# Designing a minibinder for a lumpfish pyrin domain-containing protein

The target is a pyrin domain-containing protein from Cyclopterus lumpus.

Target sequence: MLVPQLLLETLEDLGDADFTKFKFYLGVKIFADRVPIAKSRLESAHRHDAVSEMMAVHGADGAVAVTVAVLKMMKINSVAEELEKTYTGASYTCNLCCEHCFAEERILIG

Starting binder: SSDDSKRRFLLILAAFVIAFKRAENAGGGDDDDDMSDEEIKDYAQALLEKYASRDMARRIVRQADRYLS

The predicted pose of the binder on its target:
């Protein structure tokens, strides 16, 4: 399943009021060195428009991460957890990762 | 590897969660939802511990916090 399709299906599970709140969070400036998705682009955005904007601004990994984070901010934890599991491979528990994997030096927020 | 991709995702996720919680505190007109900075980082660590060891989650949260500073 492609990432844009996964995100669209996730946002389609939201009622209209929840989707409006989701869009509010997408417009919040949260990184000093990053511009948030413009509120003018979000005002009349449908769910597919919001997915396209998240993909354009944050890339595939960032779009999934921001969606999960916003859903958790909204306390819609079951949807957020389902998205996390689908994206990272579902039944995956913390495996025995080597310690050098802790040394990821760069955050790709695109 | 898929492990590297998962770690990158968890780092980005931690950064967003911490950043949104901090922005909510700073921009809010309502103080009864405020979390301390330590509570925010503990929350993010707990989320990551579902998918990573305690040591890994702690390091990712510290890395995310450093990036956001």

Every structure and binding change here is predicted by computation, not measured.

## The binder's first helix

What is the expected effect of changing the binder's alanine 15 to histidine? It is expected to diminish binding. Ala15, in helix 1, only grazes the target's loop residue Phe31. Histidine rests against that ring, but the binder shifts, and its Phe16 and Ala19 lose the target's Gly62 and Phe31, respectively. The starting design remains the template, the best design so far, on which each variant is built.

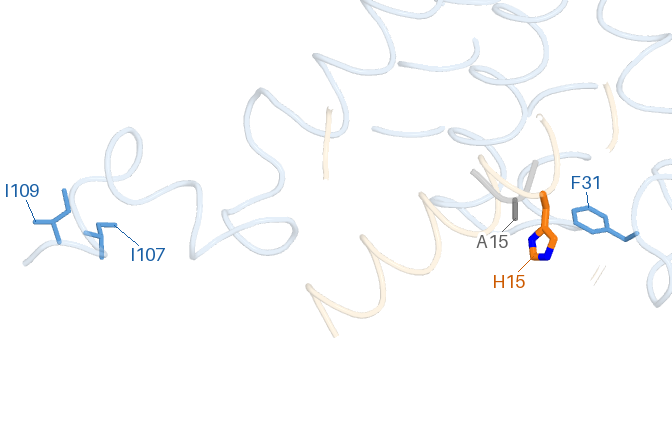
Alanine 15 to histidine near the target's Phe31, with the old side chain gray, the new one orange and target residues blue. Each close-up shows one of several predicted models, with close polar atoms joined by dashes; some don't hold up in repeat predictions, and the text doesn't count them.

Briefly, what does alanine 23 to leucine do to binding? It improves it, by prediction. Ala23 brushes the target's Val28, Lys29 and Ile30, and leucine still only brushes Val28 and Ile30, so local contacts do not explain the gain. Elsewhere, the binder's Ile12 gains the target's Asp61 and Gly62, and Ala15 settles against Phe31, while Phe16, Ala19 and Phe20 each lose some contact. This variant becomes the template.

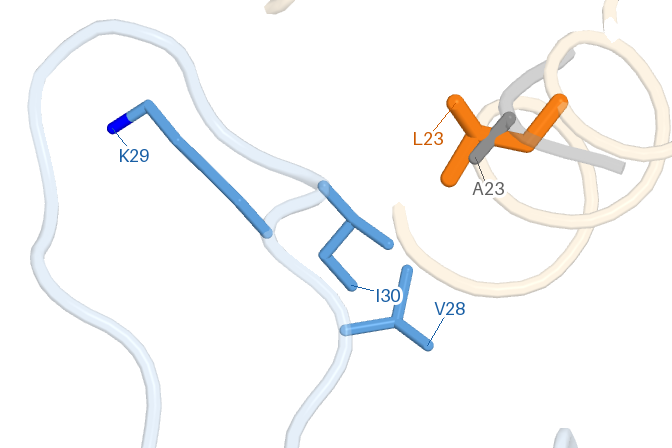
Alanine 23 to leucine beside the target's Val28, Lys29 and Ile30.

Does aspartate 3 to isoleucine make binding stronger or weaker? Weaker, in the model. Asp3, near the start of helix 1, has no lasting contact, and isoleucine merely skims the target's Asn95. The binder moves, separating its Ile12 from Asp61 and its Phe16 from Ala65. Aspartate often stabilizes a helix's first turn, which may be why it is missed.

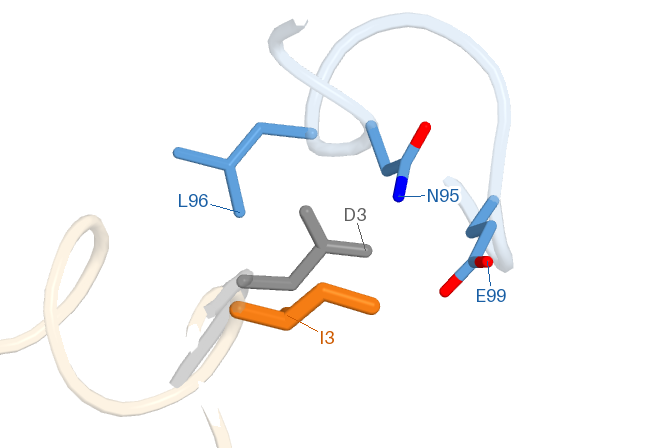
Aspartate 3 to isoleucine near the target's Asn95, Leu96 and Glu99, with the old binder laid onto the new pose.

Is binding tighter or looser after isoleucine 12 to valine? Looser, as computed. Ile12 lies against the target's Asp61, Gly62 and Ala65, and the smaller valine no longer reaches Asp61. The binder shifts, and its Arg8 loses a salt bridge to that same aspartate. The extra carbon probably helps seat this end of the helix.

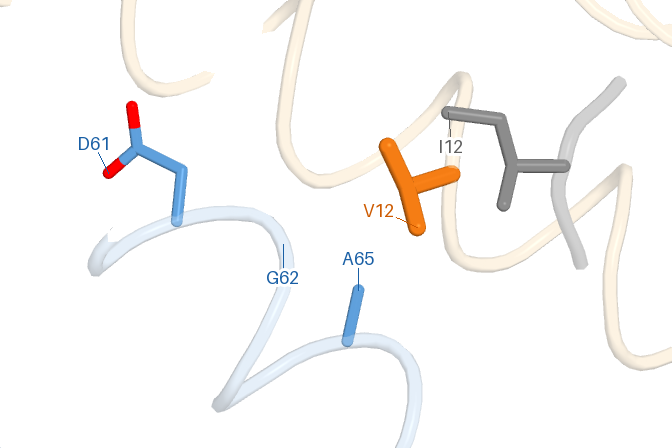
Isoleucine 12 to valine against the target's Asp61, Gly62 and Ala65.

## The hydrophobic face and the flanking helices

What should we expect from phenylalanine 16 to glutamine with tyrosine 51 to arginine? Greatly diminished binding is expected, and the model cannot place the variant reliably. In the template, Phe16 nestles among the target's Ile30, Phe31, His58, Ala65 and Val66, while Tyr51, in helix 2, hydrogen-bonds to Glu84 and leans on Thr88. A polar amide may suit that greasy pocket poorly, but the changes are not separated here.

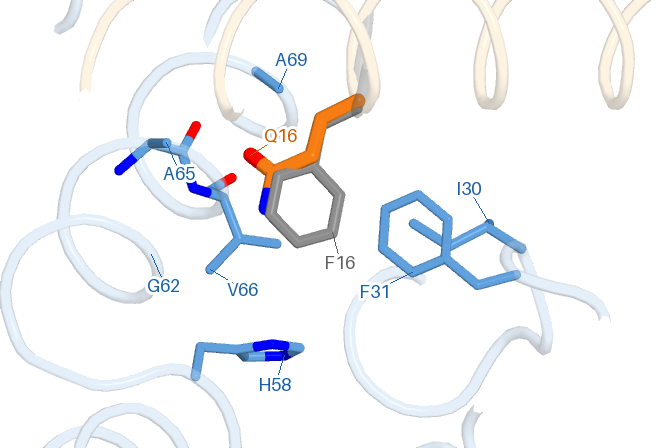
Phenylalanine 16 to glutamine near the target's Ile30, Phe31, Ala65 and Val66, laid onto the template's pose.

In short, how do alanine 15 to valine and alanine 19 to arginine affect binding? They impair it severely in the prediction, leaving no trustworthy complex. The two alanines sit against the target's Phe31 and Ile30, respectively. A long, charged arginine may fit badly beside this nonpolar loop, though valine could contribute too.

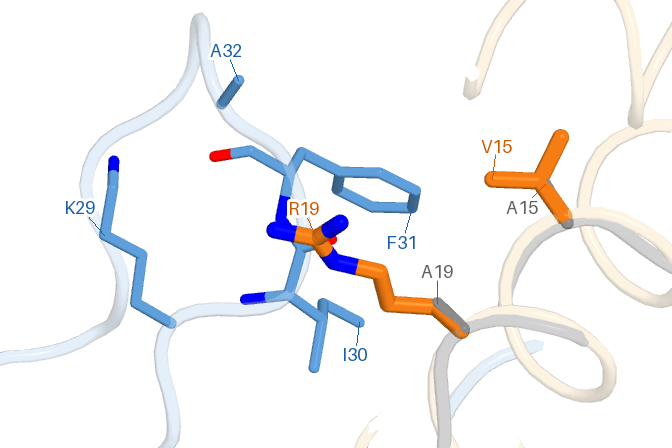
Alanine 15 to valine and alanine 19 to arginine by the target's Ile30 and Phe31, laid onto the template's pose.

Which word fits phenylalanine 16 to glycine, glutamate 24 to tyrosine and tyrosine 67 to leucine together: stronger or weaker? Predicted binding is far weaker, with no dependable placement. The variant removes the ring at 16, replaces the glutamate lying on the target's Met73, and shrinks the helix 3 residue touching Phe31. Glycine may also destabilize helix 1, but no single change can be blamed.

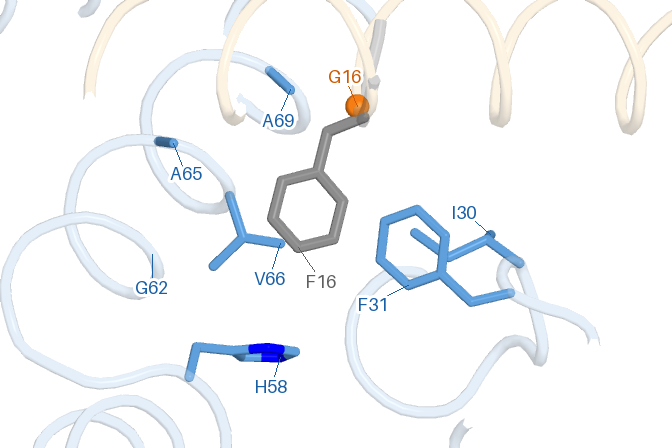
Phenylalanine 16 to glycine near the target's Ile30, Phe31 and Val66, laid onto the template's pose.

Do valine 17 to phenylalanine, tyrosine 43 to aspartate and tyrosine 51 to arginine tighten or loosen binding? They loosen it, in the model. The binder shifts, and position 17 trades the target's Ala69 for Met73. Position 43, in helix 2, loses its faint touch on Lys72. Arg51 forms a salt bridge with Glu84 but gives up Thr88. Since this variant still docks, Arg51 alone probably does not explain the larger drop it showed alongside Gln16.

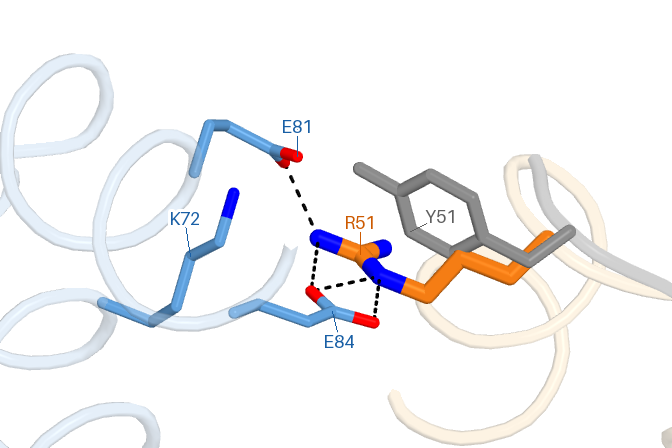
Tyrosine 51 to arginine near the target's Lys72, Glu81 and Glu84, with the old binder laid onto the new pose.

What effect is expected from leucine 13 to arginine? It is expected to diminish binding sharply, and no reliable arrangement emerges. Leu13 rests on the target's helical residues Val68 and Ala69. Burying a charge against these nonpolar side chains is likely costly.

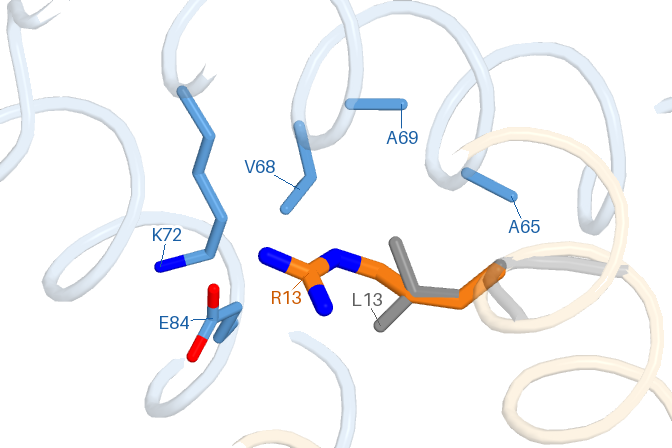
Leucine 13 to arginine near the target's Val68 and Ala69, laid onto the template's pose.

## Charged edges and the core between them

Briefly, what about lysine 50 to histidine? It impairs predicted binding. Lys50, in helix 2, forms salt bridges with the target's Glu81 and Glu84, although it also sits near the like-charged Lys72. Shorter and mostly neutral, histidine holds no steady contact, and the shifted binder's Ile12 leaves Asp61. The attraction apparently outweighs the repulsion.

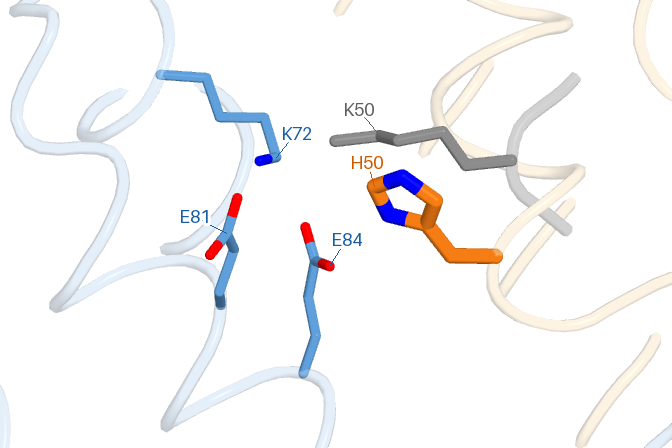
Lysine 50 to histidine near the target's Lys72, Glu81 and Glu84.

Is binding stronger or weaker with phenylalanine 16 to tryptophan plus lysine 50 to isoleucine? Weaker, the model says. Tryptophan keeps most of the pocket contacts, exchanging the target's Ala65 for Ala69. Isoleucine forfeits the salt bridges and just grazes Tyr92, and the binder's Ile12 again leaves Asp61. This resembles the His50 variant, so tryptophan need not be the cause.

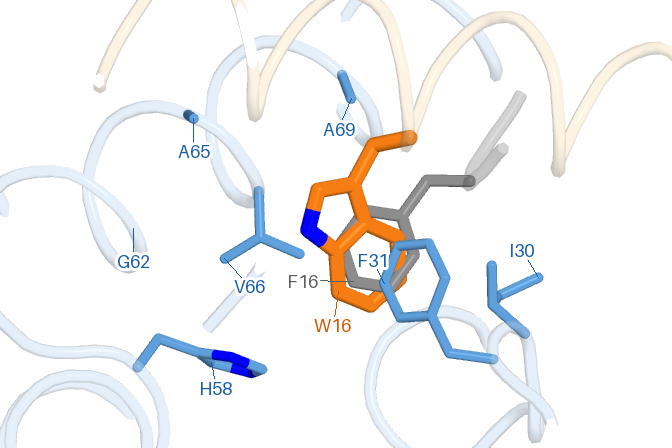
Phenylalanine 16 to tryptophan among the target's Ile30, Phe31, His58, Val66 and Ala69.

Tighter or looser after phenylalanine 9 to leucine? Much looser by prediction, with no convincing docked structure. Phe9, in helix 1, spans the target's Val64, Ala65, Tyr87 and Thr88. Leucine is also hydrophobic, so the ring's size and flat shape probably matter.

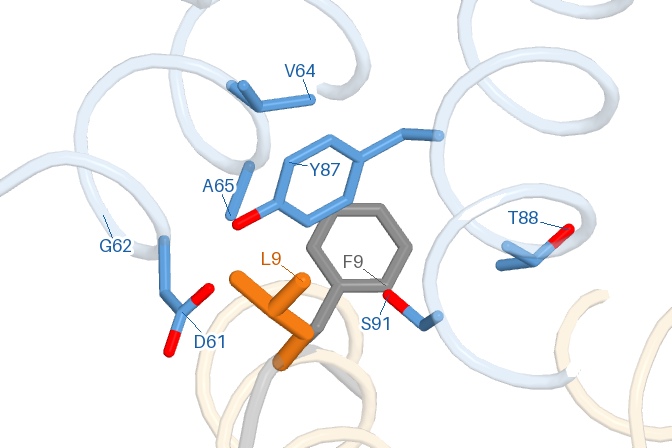
Phenylalanine 9 to leucine near the target's Val64, Ala65, Tyr87 and Thr88, laid onto the template's pose.

How is leucine 13 to isoleucine expected to affect binding? It is expected to diminish it greatly, and the binder's position becomes uncertain. Isoleucine offers the target's Val68 and Ala69 the same atoms but branches closer to the backbone. Taken with the arginine result, this suggests the site needs leucine's shape as well as its nonpolar character.

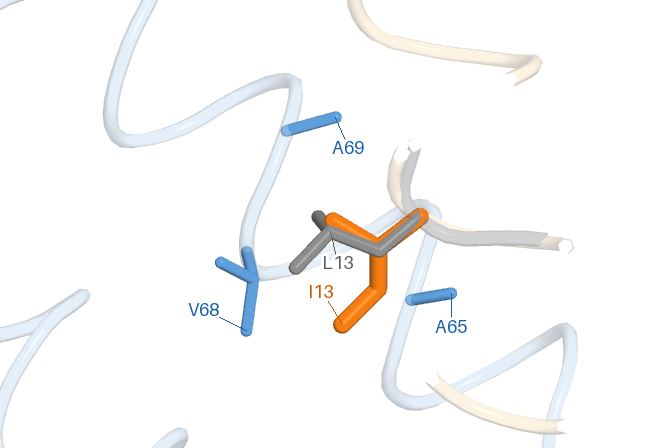
Leucine 13 to isoleucine by the target's Ala65, Val68 and Ala69, laid onto the template's pose.

In brief, what does glutamate 24 to lysine do? It badly impairs modelled binding, leaving no credible complex. Glu24 lies against the target's Met73, a contact that hardly explains so large an effect. Reversing the charge may bring repulsion from the target's nearby Lys75, which is already close to the binder's Lys21.

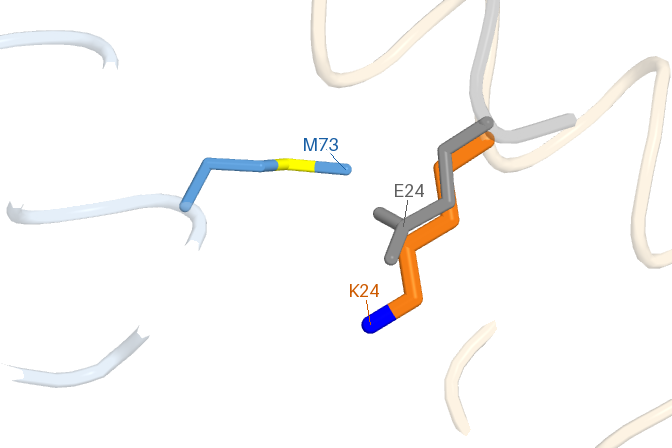
Glutamate 24 to lysine beside the target's Met73.

## The target's loop around Ile30 and Phe31

Do phenylalanine 16 to alanine and alanine 19 to glutamine give stronger or weaker binding? Stronger, as predicted. Ala16 gives up the ring's contacts and only brushes the target's Ile30 and Ala69, while Gln19 lies against Ile30 and hydrogen-bonds to its backbone. The binder resettles: Ile12 trades Asp61 for Phe31, Leu23 reaches Phe24, and Tyr67 makes a backbone hydrogen bond with Ala32.

A ring at 16 is therefore dispensable, at least with Gln19. Unlike glycine or glutamine, alanine is small, nonpolar and helix-favoring all at once, which may let the loop fit differently. Neither change earns the credit alone, and both enter the template.

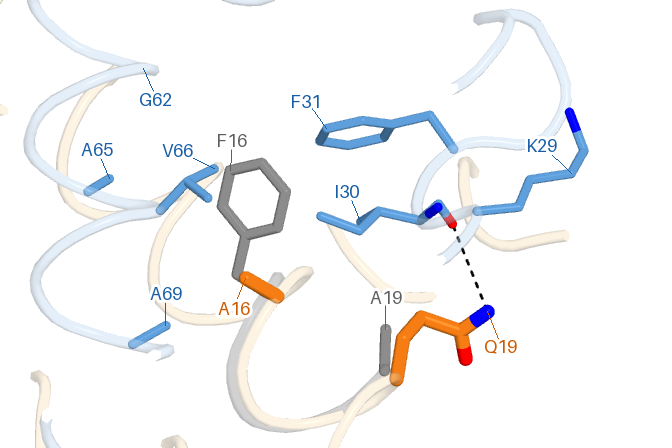
Phenylalanine 16 to alanine and alanine 19 to glutamine near the target's Ile30, Phe31, Ala65 and Ala69.

Is binding tighter or looser after alanine 15 to isoleucine? Neither, really, in the prediction. Both side chains touch the target's Phe31. As the binder shifts, its Tyr67 exchanges the backbone-to-backbone bond for other hydrogen bonds to Ala32 and Asp33, while Leu23 loses Phe24 and Val28. Gains and losses seem to cancel, and the template keeps alanine.

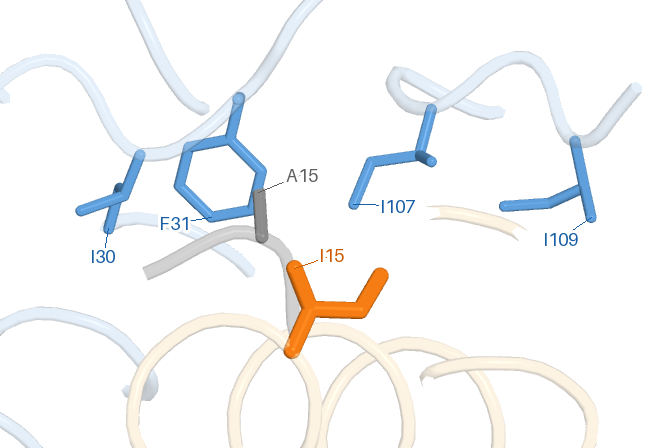
Alanine 15 to isoleucine beside the target's Ile30 and Phe31.

What is expected of leucine 13 to alanine, glutamine 19 to lysine and leucine 23 to tyrosine? Binding is expected to fall steeply, with no reliable fit. The variant alters the residues touching the target's Val68 and Ala69, the Ile30 backbone, and Phe24 and Val28, respectively. Losing Leu13 is a plausible cause given the earlier variants, but the other changes may contribute.

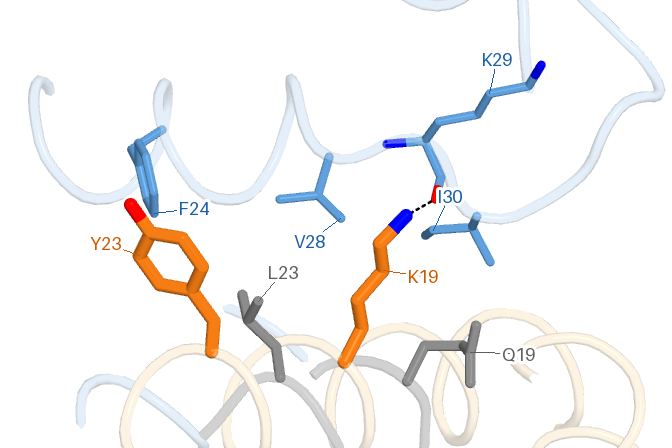
Glutamine 19 to lysine and leucine 23 to tyrosine near the target's Phe24, Val28 and Ile30.

Briefly, how do isoleucine 12 to leucine, alanine 15 to isoleucine and glycine 27 to glutamate affect binding? They improve it, in the model. Leu12 keeps the target's Phe31 and trades Gly62 and Ala65 for Asp61, while Ile15 stays on Phe31. Gly27 had no steady contact, but glutamate hydrogen-bonds to Tyr25. The binder shifts, bringing its Phe9 to Asp61, Leu13 from Ala69 to Ala65, and Leu23 from Phe24 to Tyr25. Ile15 alone made little difference, so the gain probably involves Leu12, Glu27 or the combination. All three are kept.

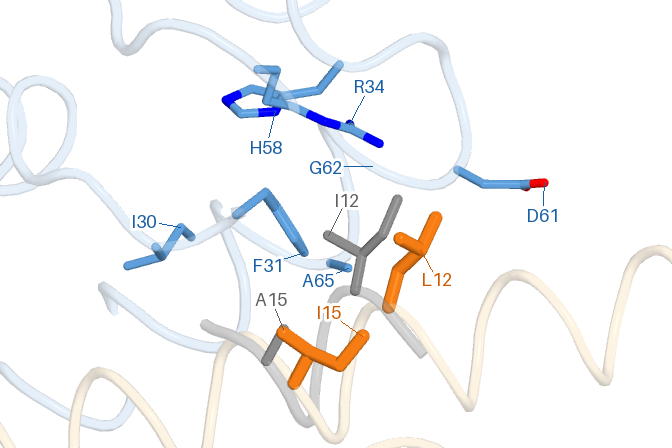
Isoleucine 12 to leucine and alanine 15 to isoleucine near the target's Phe31, Asp61 and Ala65.

## What this target wants from a binder

That last variant is the best overall, with a confidently modelled interface and far better predicted binding than the start. It carries Leu12, Ile15, Ala16, Gln19, Leu23 and Glu27.

Final binder: SSDDSKRRFLLLLAIAVIQFKRLENAEGGDDDDDMSDEEIKDYAQALLEKYASRDMARRIVRQADRYLS

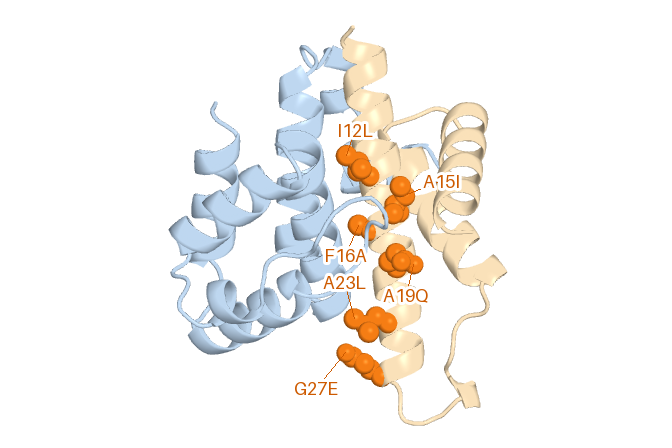
The whole final complex, with the target pale blue, the binder pale orange and side chains that differ from the start as orange spheres.

The predictions favor a hydrophobic face on the binder's first helix. It needs an aromatic ring at 9 against the target's Val64 and Tyr87, and leucine at 13 against Ala65 and Val68. Phe20, never varied, lies among the target's Tyr25, Val28, Ile30, Val70 and Met73. Leucine at 12 and isoleucine at 15 cover Phe31, leucine at 23 meets Tyr25 and Val28, and alanine at 16 is favored when paired with glutamine at 19.

Around that face, the modelled binder offers complementary polar groups: Arg8 for the target's Asp61, Glu24 for Lys75, Glu27 for Tyr25, Lys50 for Glu81, Tyr51 for Glu84, and Tyr67 for Ala32 and Asp33.

The predictions argue against replacing Phe9 or Leu13 even with similar residues, shrinking position 12, putting histidine at 15 or isoleucine at 3, reversing the charge at 24, or removing it at 50. Positive residues at 19, and glycine or glutamine at 16, are also suspect, though they appear only alongside other changes.